The starting design was an antibody Fv, a pair of heavy-chain and light-chain variable domains, set against a DUF1273 domain-containing protein from Eubacteriales.

Target, possibly one domain of the full protein: MNQYACAITGHRPTRFCFGYNEEDPLCQKLKECLLEQFRILHDEKFVRTFFVGGALGVDMWAGEQLLTLRAQTGYEDIKIIVVVPFIGYDSKWPDQSKHRLKKLIQNANDSIVISHSADVSSYKKKELLYGRSCRVHHRCV

Starting design: VH: EVQLVQSGGDLVQPGGSLRLSCAVSGFTVSDYWMTWVRQAPGRGLEWVSLIRFSGRTDYADSVKGRFTISRDNSKNTLYLQMNSLRVEDTAVYYCARVDYLGASGLVMTYWGQGTLVTVSS VL: DIQMTQSPSALSASVGDRVTITCQASQDIKIFLNWYQQKPGKAPKLLIYDADTLQTGVPSRFSGGGSGTDFTFTISSLQPEDIATYYCHQSVRLPLTFGQGTKVELK

This is the structural model for those sequences.
């Protein structure tokens, strides 16, 4: 069976009108939109592997929504790969944010460091089905 | 400040009907998933129903076909219409806002004060 | 349906004691386990989500842990205001389900 992959990238919280306030209804709707887009990619486009960045903002929210979706009946075949730019990427983050990234990585299928792997670039080029379908920040702006 | 203020609790006979209200302030009722949770006297919490952003609804099996969750955006109010009430529906009913938090999804972040519904002959 | 089983159903402890409550899910719920506090006559209040993440404004004496089917909730040093019933809650699948509750009382 052919399986496709999708890479998710997006804005940091400061690019949104709500900033770091995740209780804001626009952030809540963005998280719902990410979840729905991932369900569509899984059900209609046969995507099973999702690459997400480790940055705060869309990357983190996407990773967390993928954890939620993978826990649902019929979505257990989702693979989540966290792509981190370099070792120590979060070294200057607040402790709570470091814990959040650690938890995402621990519950993902794998993590990779971009500075050490040309494979990530190759995956992005070959496996991205919908470049614009994952650009949820346009809907907020 | 987020507030959920409940009303509409009463004593009713079995087979009767009652509508509970949950007036919200500090947010718009249609911007979040909203839910009803009940607690029978001396018992634990039981999820009853939810309504999503889209208006799609879900119900616990024990209340399907008898209860209807709804909202009125012009009044910023969540409702639970309860029909064909039974003695086992006796409980304190809570409304709550549901947020996406971390990976957990459907987490009840703000709760109303509760209202008592007593179903007794 | 996913059944949530808490233990103990009740406990008595002194101010300053470490209190531990356990919660077991009938199916693997990964980290989708939350904890609520309900004081007498009040609505529940969210304390912990994603098994171990404190909700904003919750004192650091509260903590959670576990994954899969076995979870713990701990109060590191019990305070008088912590007298309440504590509920675990799974948020992974409908119907949303709660543990039966653990009533915490002062000795």
């Amino acid at each position: 069976m052919n399986q496709y992959a999708c890479a998710i990238t997006g804005h940091r919280p400061t690019r949104f009108c709500f900033g770091y306030n995740e209780e804001d209804p626009l952030c809540q709707k963005l998280k719902e939109c990410l979840l729905e887009q991932f369900r569509i990619l899984h059900d209609e486009k046969f995507v099973r592997t999702f690459f997400v960045g480790g940055a705060l903002g869309v990357d983190m929210w996407a990773g967390e929504q993928l954890l939620t979706l993978r826990a649902q009946t019929g979505y257990e075949d989702i693979k989540i790969i966290v792509v981190v730019p370099f070792i120590g990427y979060d070294s200057k983050w607040p402790d709570q944010s470091k814990h959040r990234l650690k938890k995402l990585i621990q519950n993902a299928n794998d993590s990779i460091v971009i500075s050490h792997s040309a494979d990530v670039s190759s995956y992005k080029k070959k496996e991205l089905l919908y470049g614009r379908s994952c650009r949820v920040h346009h809907r907020c702006v | 400040e987020v507030q959920l203020v409940q009303s509409g609790g009463d004593l009713v006979q079995p087979g009767g009907s009652l509508r509970l209200s949950c007036a919200v302030s500090g947010f718009t009722v249609s911007d979040y998933w909203m839910t009803w949770v009940r607690q029978a006297p001396g018992r634990g919490l039981e999820w009853v129903s939810l309504i999503r952003f889209s208006g799609r609804t879900d119900y616990a099996d024990s209340v399907k076909g008898r209860f209807t969750i709804s909202r009125d955006n012009s009044k910023n109010t969540l409702y639970l219409q309860m029909n064909s009430l039974r003695v086992e529906d006796t409980a304190v009913y809570y409304c709550a806002r549901v947020d996406y938090l971390g990976a957990s999804g459907l987490v009840m972040t703000y709760w109303g004060q509760g209202t008592l519904v007593t179903v007794s002959s | 349906d996913i059944q949530m089983t808490q233990s103990p159903s009740a406990l008595s402890a002194s101010v300053g004691d470490r209190v531990t409550i356990t919660c077991q899910a009938s199916q693997d719920i990964k980290i989708f386990l939350n904890w609520y506090q309900q004081k007498p006559g009040k609505a529940p209040k969210l304390l912990i989500y994603d098994a171990d993440t404190l909700q904003t404004g919750v004192p650091s004496r509260f903590s959670g842990g576990g994954s899969g089917t076995d979870f713990t909730f701990t109060i590191s040093s019990l305070q008088p205001e912590d007298i309440a019933t504590y509920y675990c809650h799974q948020s992974v699948r409908l119907p949303l389900t709660f543990g039966q509750g653990t009533k915490v009382e002062l000795k």

Residues are numbered sequentially along each chain, without an antibody numbering scheme. Every structure and outcome here came from computational prediction, and none from an experiment.

The Fv sat on a mostly helical surface. The heavy-chain loops covered the target's stretch from Glu23 to Leu35, with CDR-H3 reaching across to the helix bearing Leu67 and Thr68. The light chain met that helix too, along with a neighboring one carrying the target's His99 and Lys103.

## Heavy-chain W33Y

Heavy-chain Trp33, in CDR-H1, rested against the target's Glu32. Replacing it with tyrosine was predicted to improve binding, and this mutant became the current lead. Tyr33 kept the contact and added a hydrogen bond to Glu32. A hydroxyl on an aromatic ring suits glutamate, which has both a short hydrocarbon stem and a carboxylate, and the new bond probably helped.

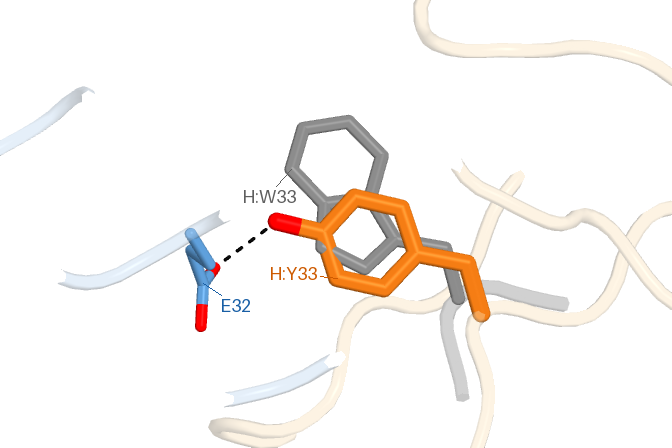
Heavy-chain W33Y beside the target's Glu32, with the old side chain in gray, the new one in orange and the target in blue. These views use one predicted model apiece and draw its polar contacts as dashes; the text counts only contacts that most of the models share.

## Heavy-chain Y33N and light-chain D50L

This mutant changed heavy-chain Tyr33, the partner of the target's Glu32, and light-chain Asp50, which made a backbone hydrogen bond with the target's Lys103. Predicted binding was about the same, so neither mutation was kept.

Both hydrogen bonds survived, although Asn33 lacked the ring's packing. Heavy-chain Arg52 and Arg56 gained salt bridges to the target's Glu32 and Glu36, while heavy-chain Ala103 lost its hold on the target's Leu67 and Thr68. Gains and losses may have canceled.

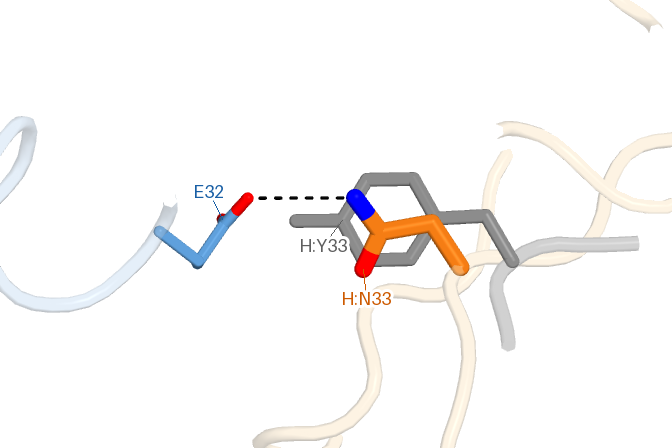
Heavy-chain Y33N beside the target's Glu32.

## Heavy-chain G102P

Heavy-chain Gly102, in CDR-H3, only grazed the target's Glu64 and Gln65. With proline there, predicted binding was far weaker, and the glycine stayed.

Pro102 reached the target's Arg100, but contacts with the target's Leu67, Gln72 and Asn107 were lost elsewhere. Glycine allows backbone shapes that proline forbids, so the mutation may have distorted the loop and shifted the light chain's fit as well.

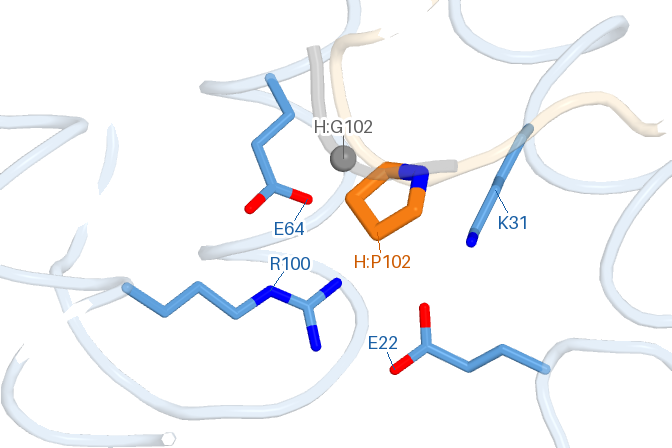
Heavy-chain G102P with the target's Glu22, Lys31, Glu64 and Arg100.

## Light-chain F32L

Light-chain Phe32, in CDR-L1, lay across the target's Leu67, Thr68 and Ala71. The predicted effect of substituting leucine was positive, making this the current lead.

The smaller side chain only brushed that patch. Light-chain Arg93 gained contacts with the target's Gln72 and Thr73, while heavy-chain Tyr100 lost a backbone hydrogen bond to the target's Lys31. The Fv may have settled a little differently, but the contacts offer no clear explanation.

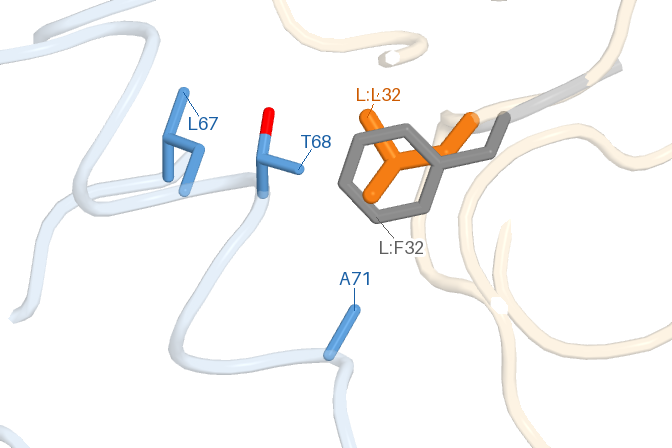
Light-chain F32L with the target's Leu67, Thr68 and Ala71.

## Heavy-chain D99M and Y100F

In CDR-H3, heavy-chain Asp99 touched the target's Gln28 and sat near Glu23, another negative charge. Heavy-chain Tyr100 lay against the target's Lys31 and Glu32, with a backbone hydrogen bond to Gln28. Changing both was predicted to improve binding, and the pair joined the current lead.

Met99 nestled against the target's Glu23 and Gln28. Phe100 contacted the target's Gln28, Lys31 and Glu32 and restored the backbone bond to Lys31. Relief of charge repulsion is a plausible cause, as is better ring packing, but neither mutation was tried alone.

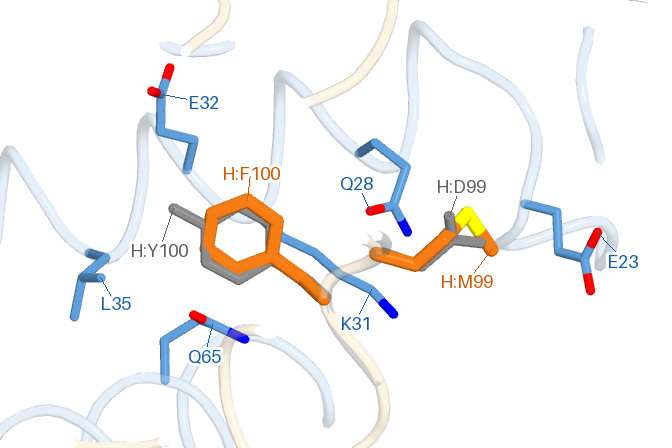
Heavy-chain D99M and Y100F with the target's Glu23, Gln28, Lys31, Glu32, Leu35 and Gln65.

## Heavy-chain A103Y

Heavy-chain Ala103 sat against the target's Glu64 and Leu67 and made a backbone hydrogen bond with Thr68. Tyrosine here was predicted to impair binding and was dropped.

The ring actually added contacts, reaching the target's Lys103 and hydrogen bonding to the backbone of Leu104. However, light-chain Ile31 lost its packing against that lysine, and heavy-chain Phe100 lost its bond to the target's Lys31. The extra bulk may have crowded out its neighbors.

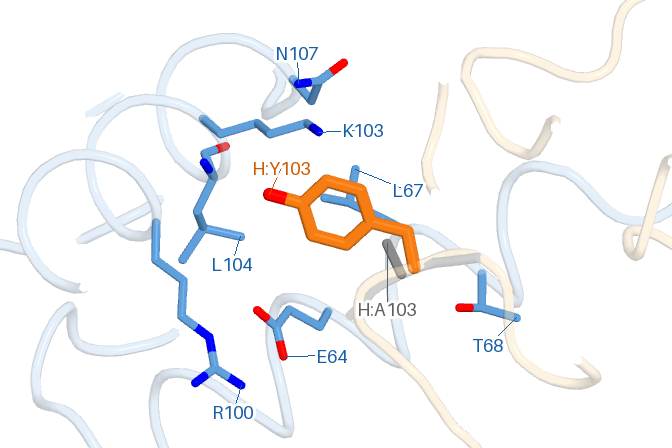
Heavy-chain A103Y with the target's Glu64, Leu67, Thr68, Arg100, Lys103, Leu104 and Asn107.

## Heavy-chain G105N and light-chain L32F

Heavy-chain Gly105 skimmed the target's Thr68, and light-chain Leu32 lightly touched the target's Leu67, Thr68 and Ala71. With asparagine at the first position and the original phenylalanine at the second, predicted binding was stronger. Both were carried forward.

Phe32 covered its patch again, while Asn105 made little contact. Heavy-chain Leu101 gained a backbone hydrogen bond to the target's Gln65, and heavy-chain Ala103 moved against the target's Leu35 and Thr68, though a few other CDR-H3 contacts lapsed. The loop may have found a better seat. Neither mutation can take the credit alone, and since leucine had been favored earlier, the preference at light-chain position 32 may depend on its surroundings.

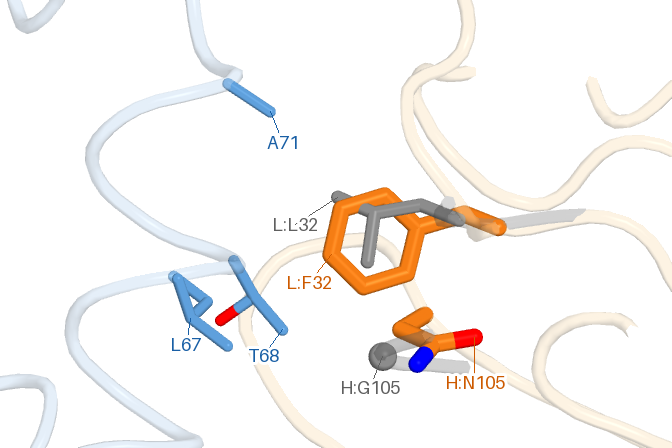
Light-chain L32F and heavy-chain G105N with the target's Leu67, Thr68 and Ala71.

## Heavy-chain Y33T and S104Q

Heavy-chain Tyr33 both touched and hydrogen bonded to the target's Glu32, while heavy-chain Ser104 grazed the target's Gln72. The predicted effect of changing them was negative, so the current lead stood.

Neither new side chain held a steady contact, and the bond from heavy-chain Leu101 to the target's Gln65 disappeared. Unlike tyrosine and asparagine, threonine failed to reach Glu32. That is a likely cost, although the glutamine may share the blame.

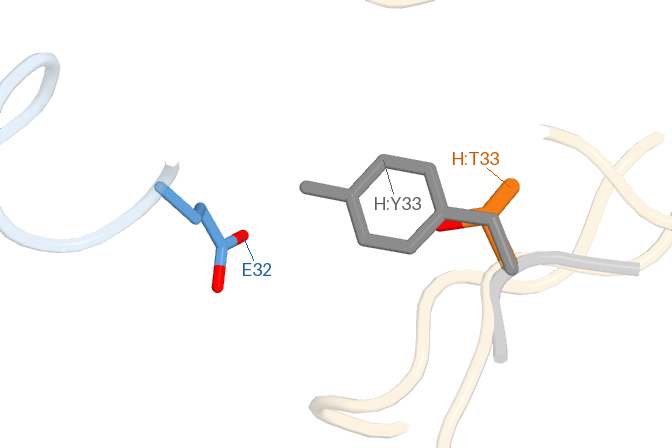
Heavy-chain Y33T near the target's Glu32.

## Light-chain R93V

Light-chain Arg93, in CDR-L3, hydrogen bonded to the backbone of the target's Ala71. Valine left predicted binding essentially unchanged and was not adopted. It gave up the bond and merely brushed the target's Gln72, suggesting that the bond contributed little.

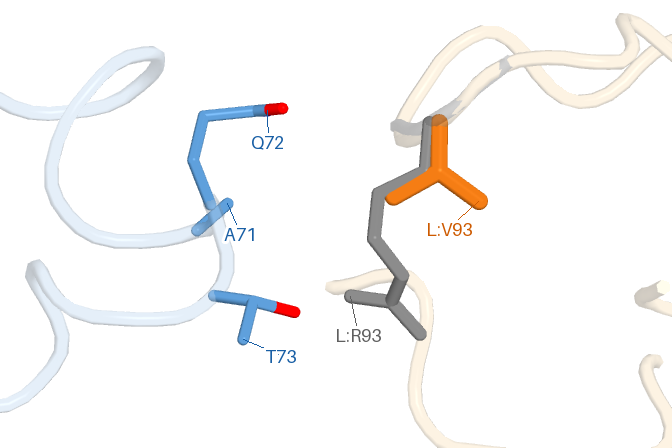
Light-chain R93V with the target's Ala71, Gln72 and Thr73.

## Heavy-chain S54D

Heavy-chain Ser54, in CDR-H2, had no lasting contact with the target. The predicted effect of aspartate was neutral, and the serine stayed. Asp54 found no partner either, so this position probably lies outside the working interface, despite a few contacts shifting elsewhere.

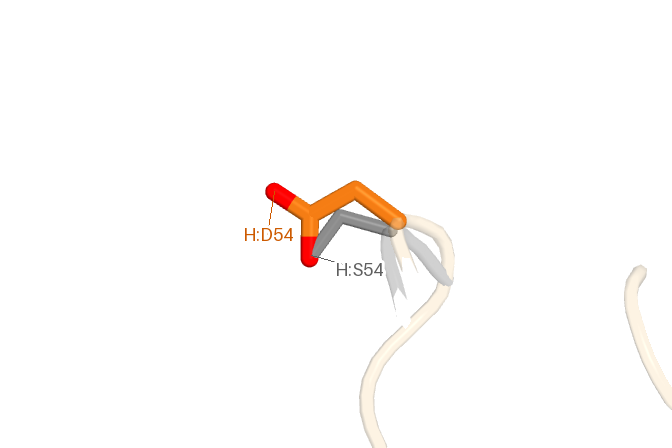
Heavy-chain S54D, with no target residue close enough to be drawn.

## Heavy-chain D31R

Heavy-chain Asp31 rested on the target's Pro25 and formed a salt bridge with Lys29. Reversing its charge made no real difference to predicted binding, and the mutation was set aside.

Arg31 still touched the proline, but the salt bridge went, as did two heavy-chain links to the target's Glu23. New CDR-H3 contacts with the target's Leu35, Thr68 and Gln72 may have compensated.

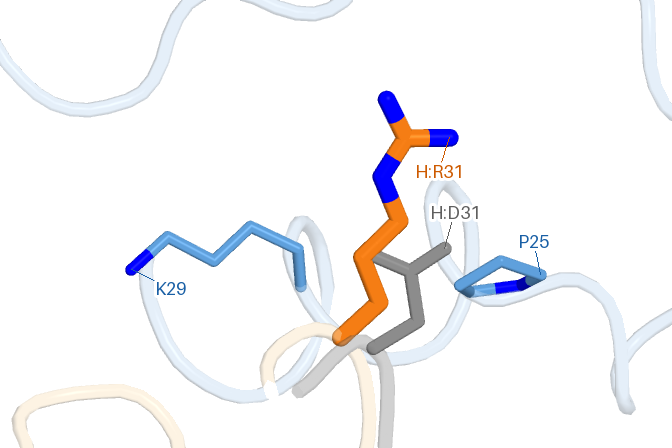
Heavy-chain D31R with the target's Pro25 and Lys29.

## Light-chain R93T

This mutant put threonine in place of light-chain Arg93, the partner of the target's Ala71 backbone. Predicted binding held level, and the current lead was retained. Thr93 made no persistent contact, which, as with valine, suggests the arginine was dispensable.

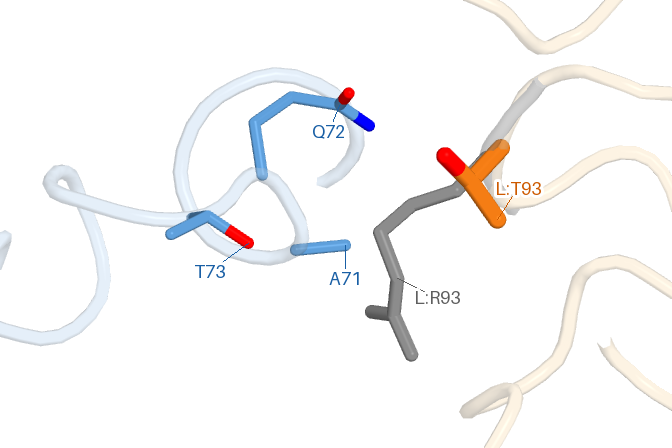
Light-chain R93T with the target's Ala71, Gln72 and Thr73.

## Heavy-chain S104T

Heavy-chain Ser104, in faint contact with the target's Gln72, became threonine. The predicted effect was negligible, so it was not kept. Thr104 touched Gln72 just as lightly, and its extra methyl group apparently found little to do.

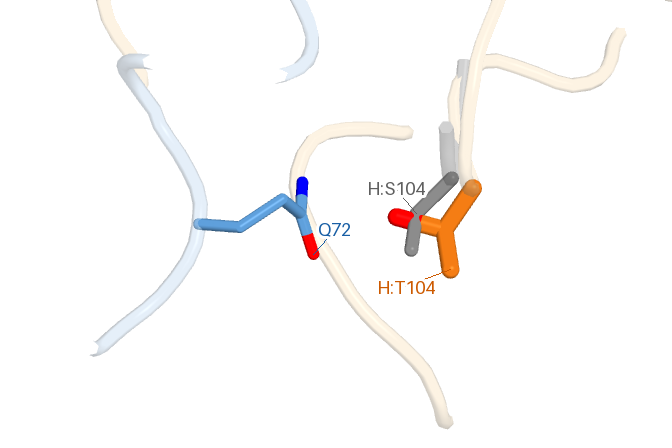
Heavy-chain S104T beside the target's Gln72.

## Heavy-chain S104N and light-chain I31Y

Heavy-chain Ser104 skimmed the target's Gln72, and light-chain Ile31 by now only grazed the target's Lys103 and Asn107. Mutating both left predicted binding about where it was, and neither was carried forward.

Asn104 hydrogen bonded to Gln72, and Tyr31 spread over the target's Leu67, Lys103 and Asn107. Meanwhile, heavy-chain Tyr32 and light-chain Thr53 lost hydrogen bonds to the target's Glu23 and Lys103, respectively, perhaps offsetting those gains.

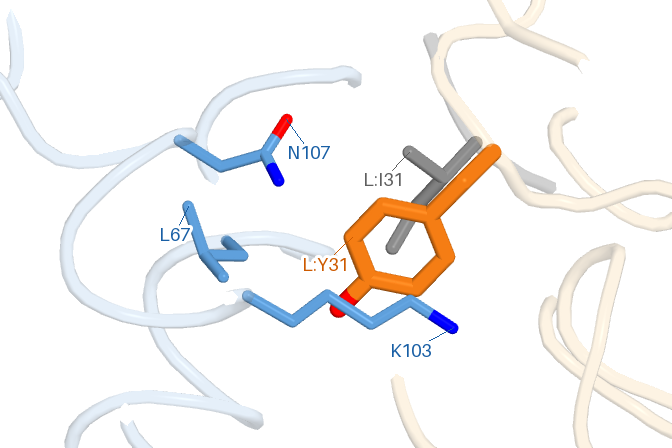
Light-chain I31Y with the target's Leu67, Lys103 and Asn107.

## Heavy-chain D31R and light-chain F32W

Heavy-chain Asp31 met the target's Pro25 and Lys29, while light-chain Phe32 covered the target's Leu67, Thr68 and Ala71. With arginine and tryptophan in their places, predicted binding was again similar, and the current lead stayed.

The links to the target's Lys29 and Glu23 vanished, as with D31R alone. Trp32 covered the same patch as phenylalanine, so the larger ring seemed to add nothing.

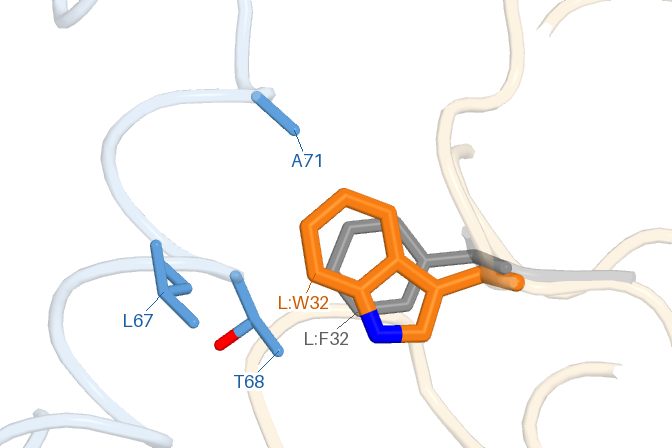
Light-chain F32W with the target's Leu67, Thr68 and Ala71.

## What this target wants

The best design carried heavy-chain W33Y, D99M, Y100F and G105N, with the light chain back at its starting sequence. Its interface was modeled with confidence, and its predicted binding was far stronger than the starting design's.

Final design: VH: EVQLVQSGGDLVQPGGSLRLSCAVSGFTVSDYYMTWVRQAPGRGLEWVSLIRFSGRTDYADSVKGRFTISRDNSKNTLYLQMNSLRVEDTAVYYCARVMFLGASNLVMTYWGQGTLVTVSS VL: DIQMTQSPSALSASVGDRVTITCQASQDIKIFLNWYQQKPGKAPKLLIYDADTLQTGVPSRFSGGGSGTDFTFTISSLQPEDIATYYCHQSVRLPLTFGQGTKVELK

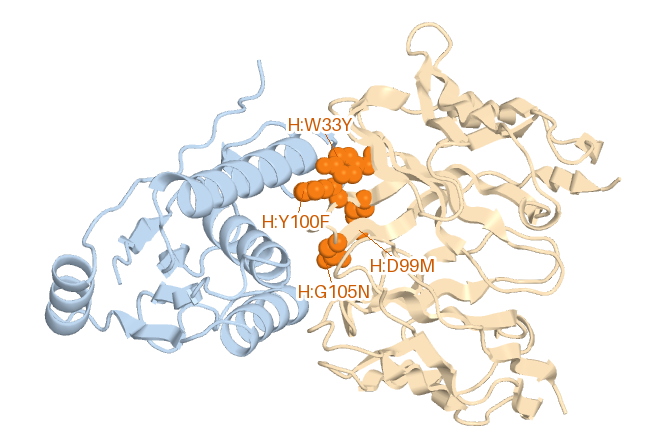
The final complex, with the target in pale blue, the Fv in pale orange and side chains that differ from the start as orange spheres.

The predictions favor a heavy chain that grips the target from Glu23 to Glu32. Heavy-chain position 33 appears to need a hydrogen bond donor that reaches Glu32, with tyrosine the best supported. Heavy-chain positions 99 and 100 did well as an uncharged, hydrophobic pair, methionine and phenylalanine, beside heavy-chain Phe53 on the same target helix.

Further along CDR-H3, the predictions favor keeping heavy-chain Gly102 flexible and Ala103 small, close to the target's Thr68, and avoiding proline and tyrosine there, respectively. Heavy-chain Asn105 was favored together with light-chain Phe32, whose position suits a hydrophobic side chain over the target's Leu67, Thr68 and Ala71. Light-chain Asp52 and Thr53 supplied polar contacts to the target's Lys103, though neither was mutated.

Heavy-chain positions 31 and 54 and light-chain position 93 tolerated the changes tried, as did heavy-chain position 104 with threonine. Larger side chains and extra contacts were not enough to improve predicted binding, especially where existing contacts gave way.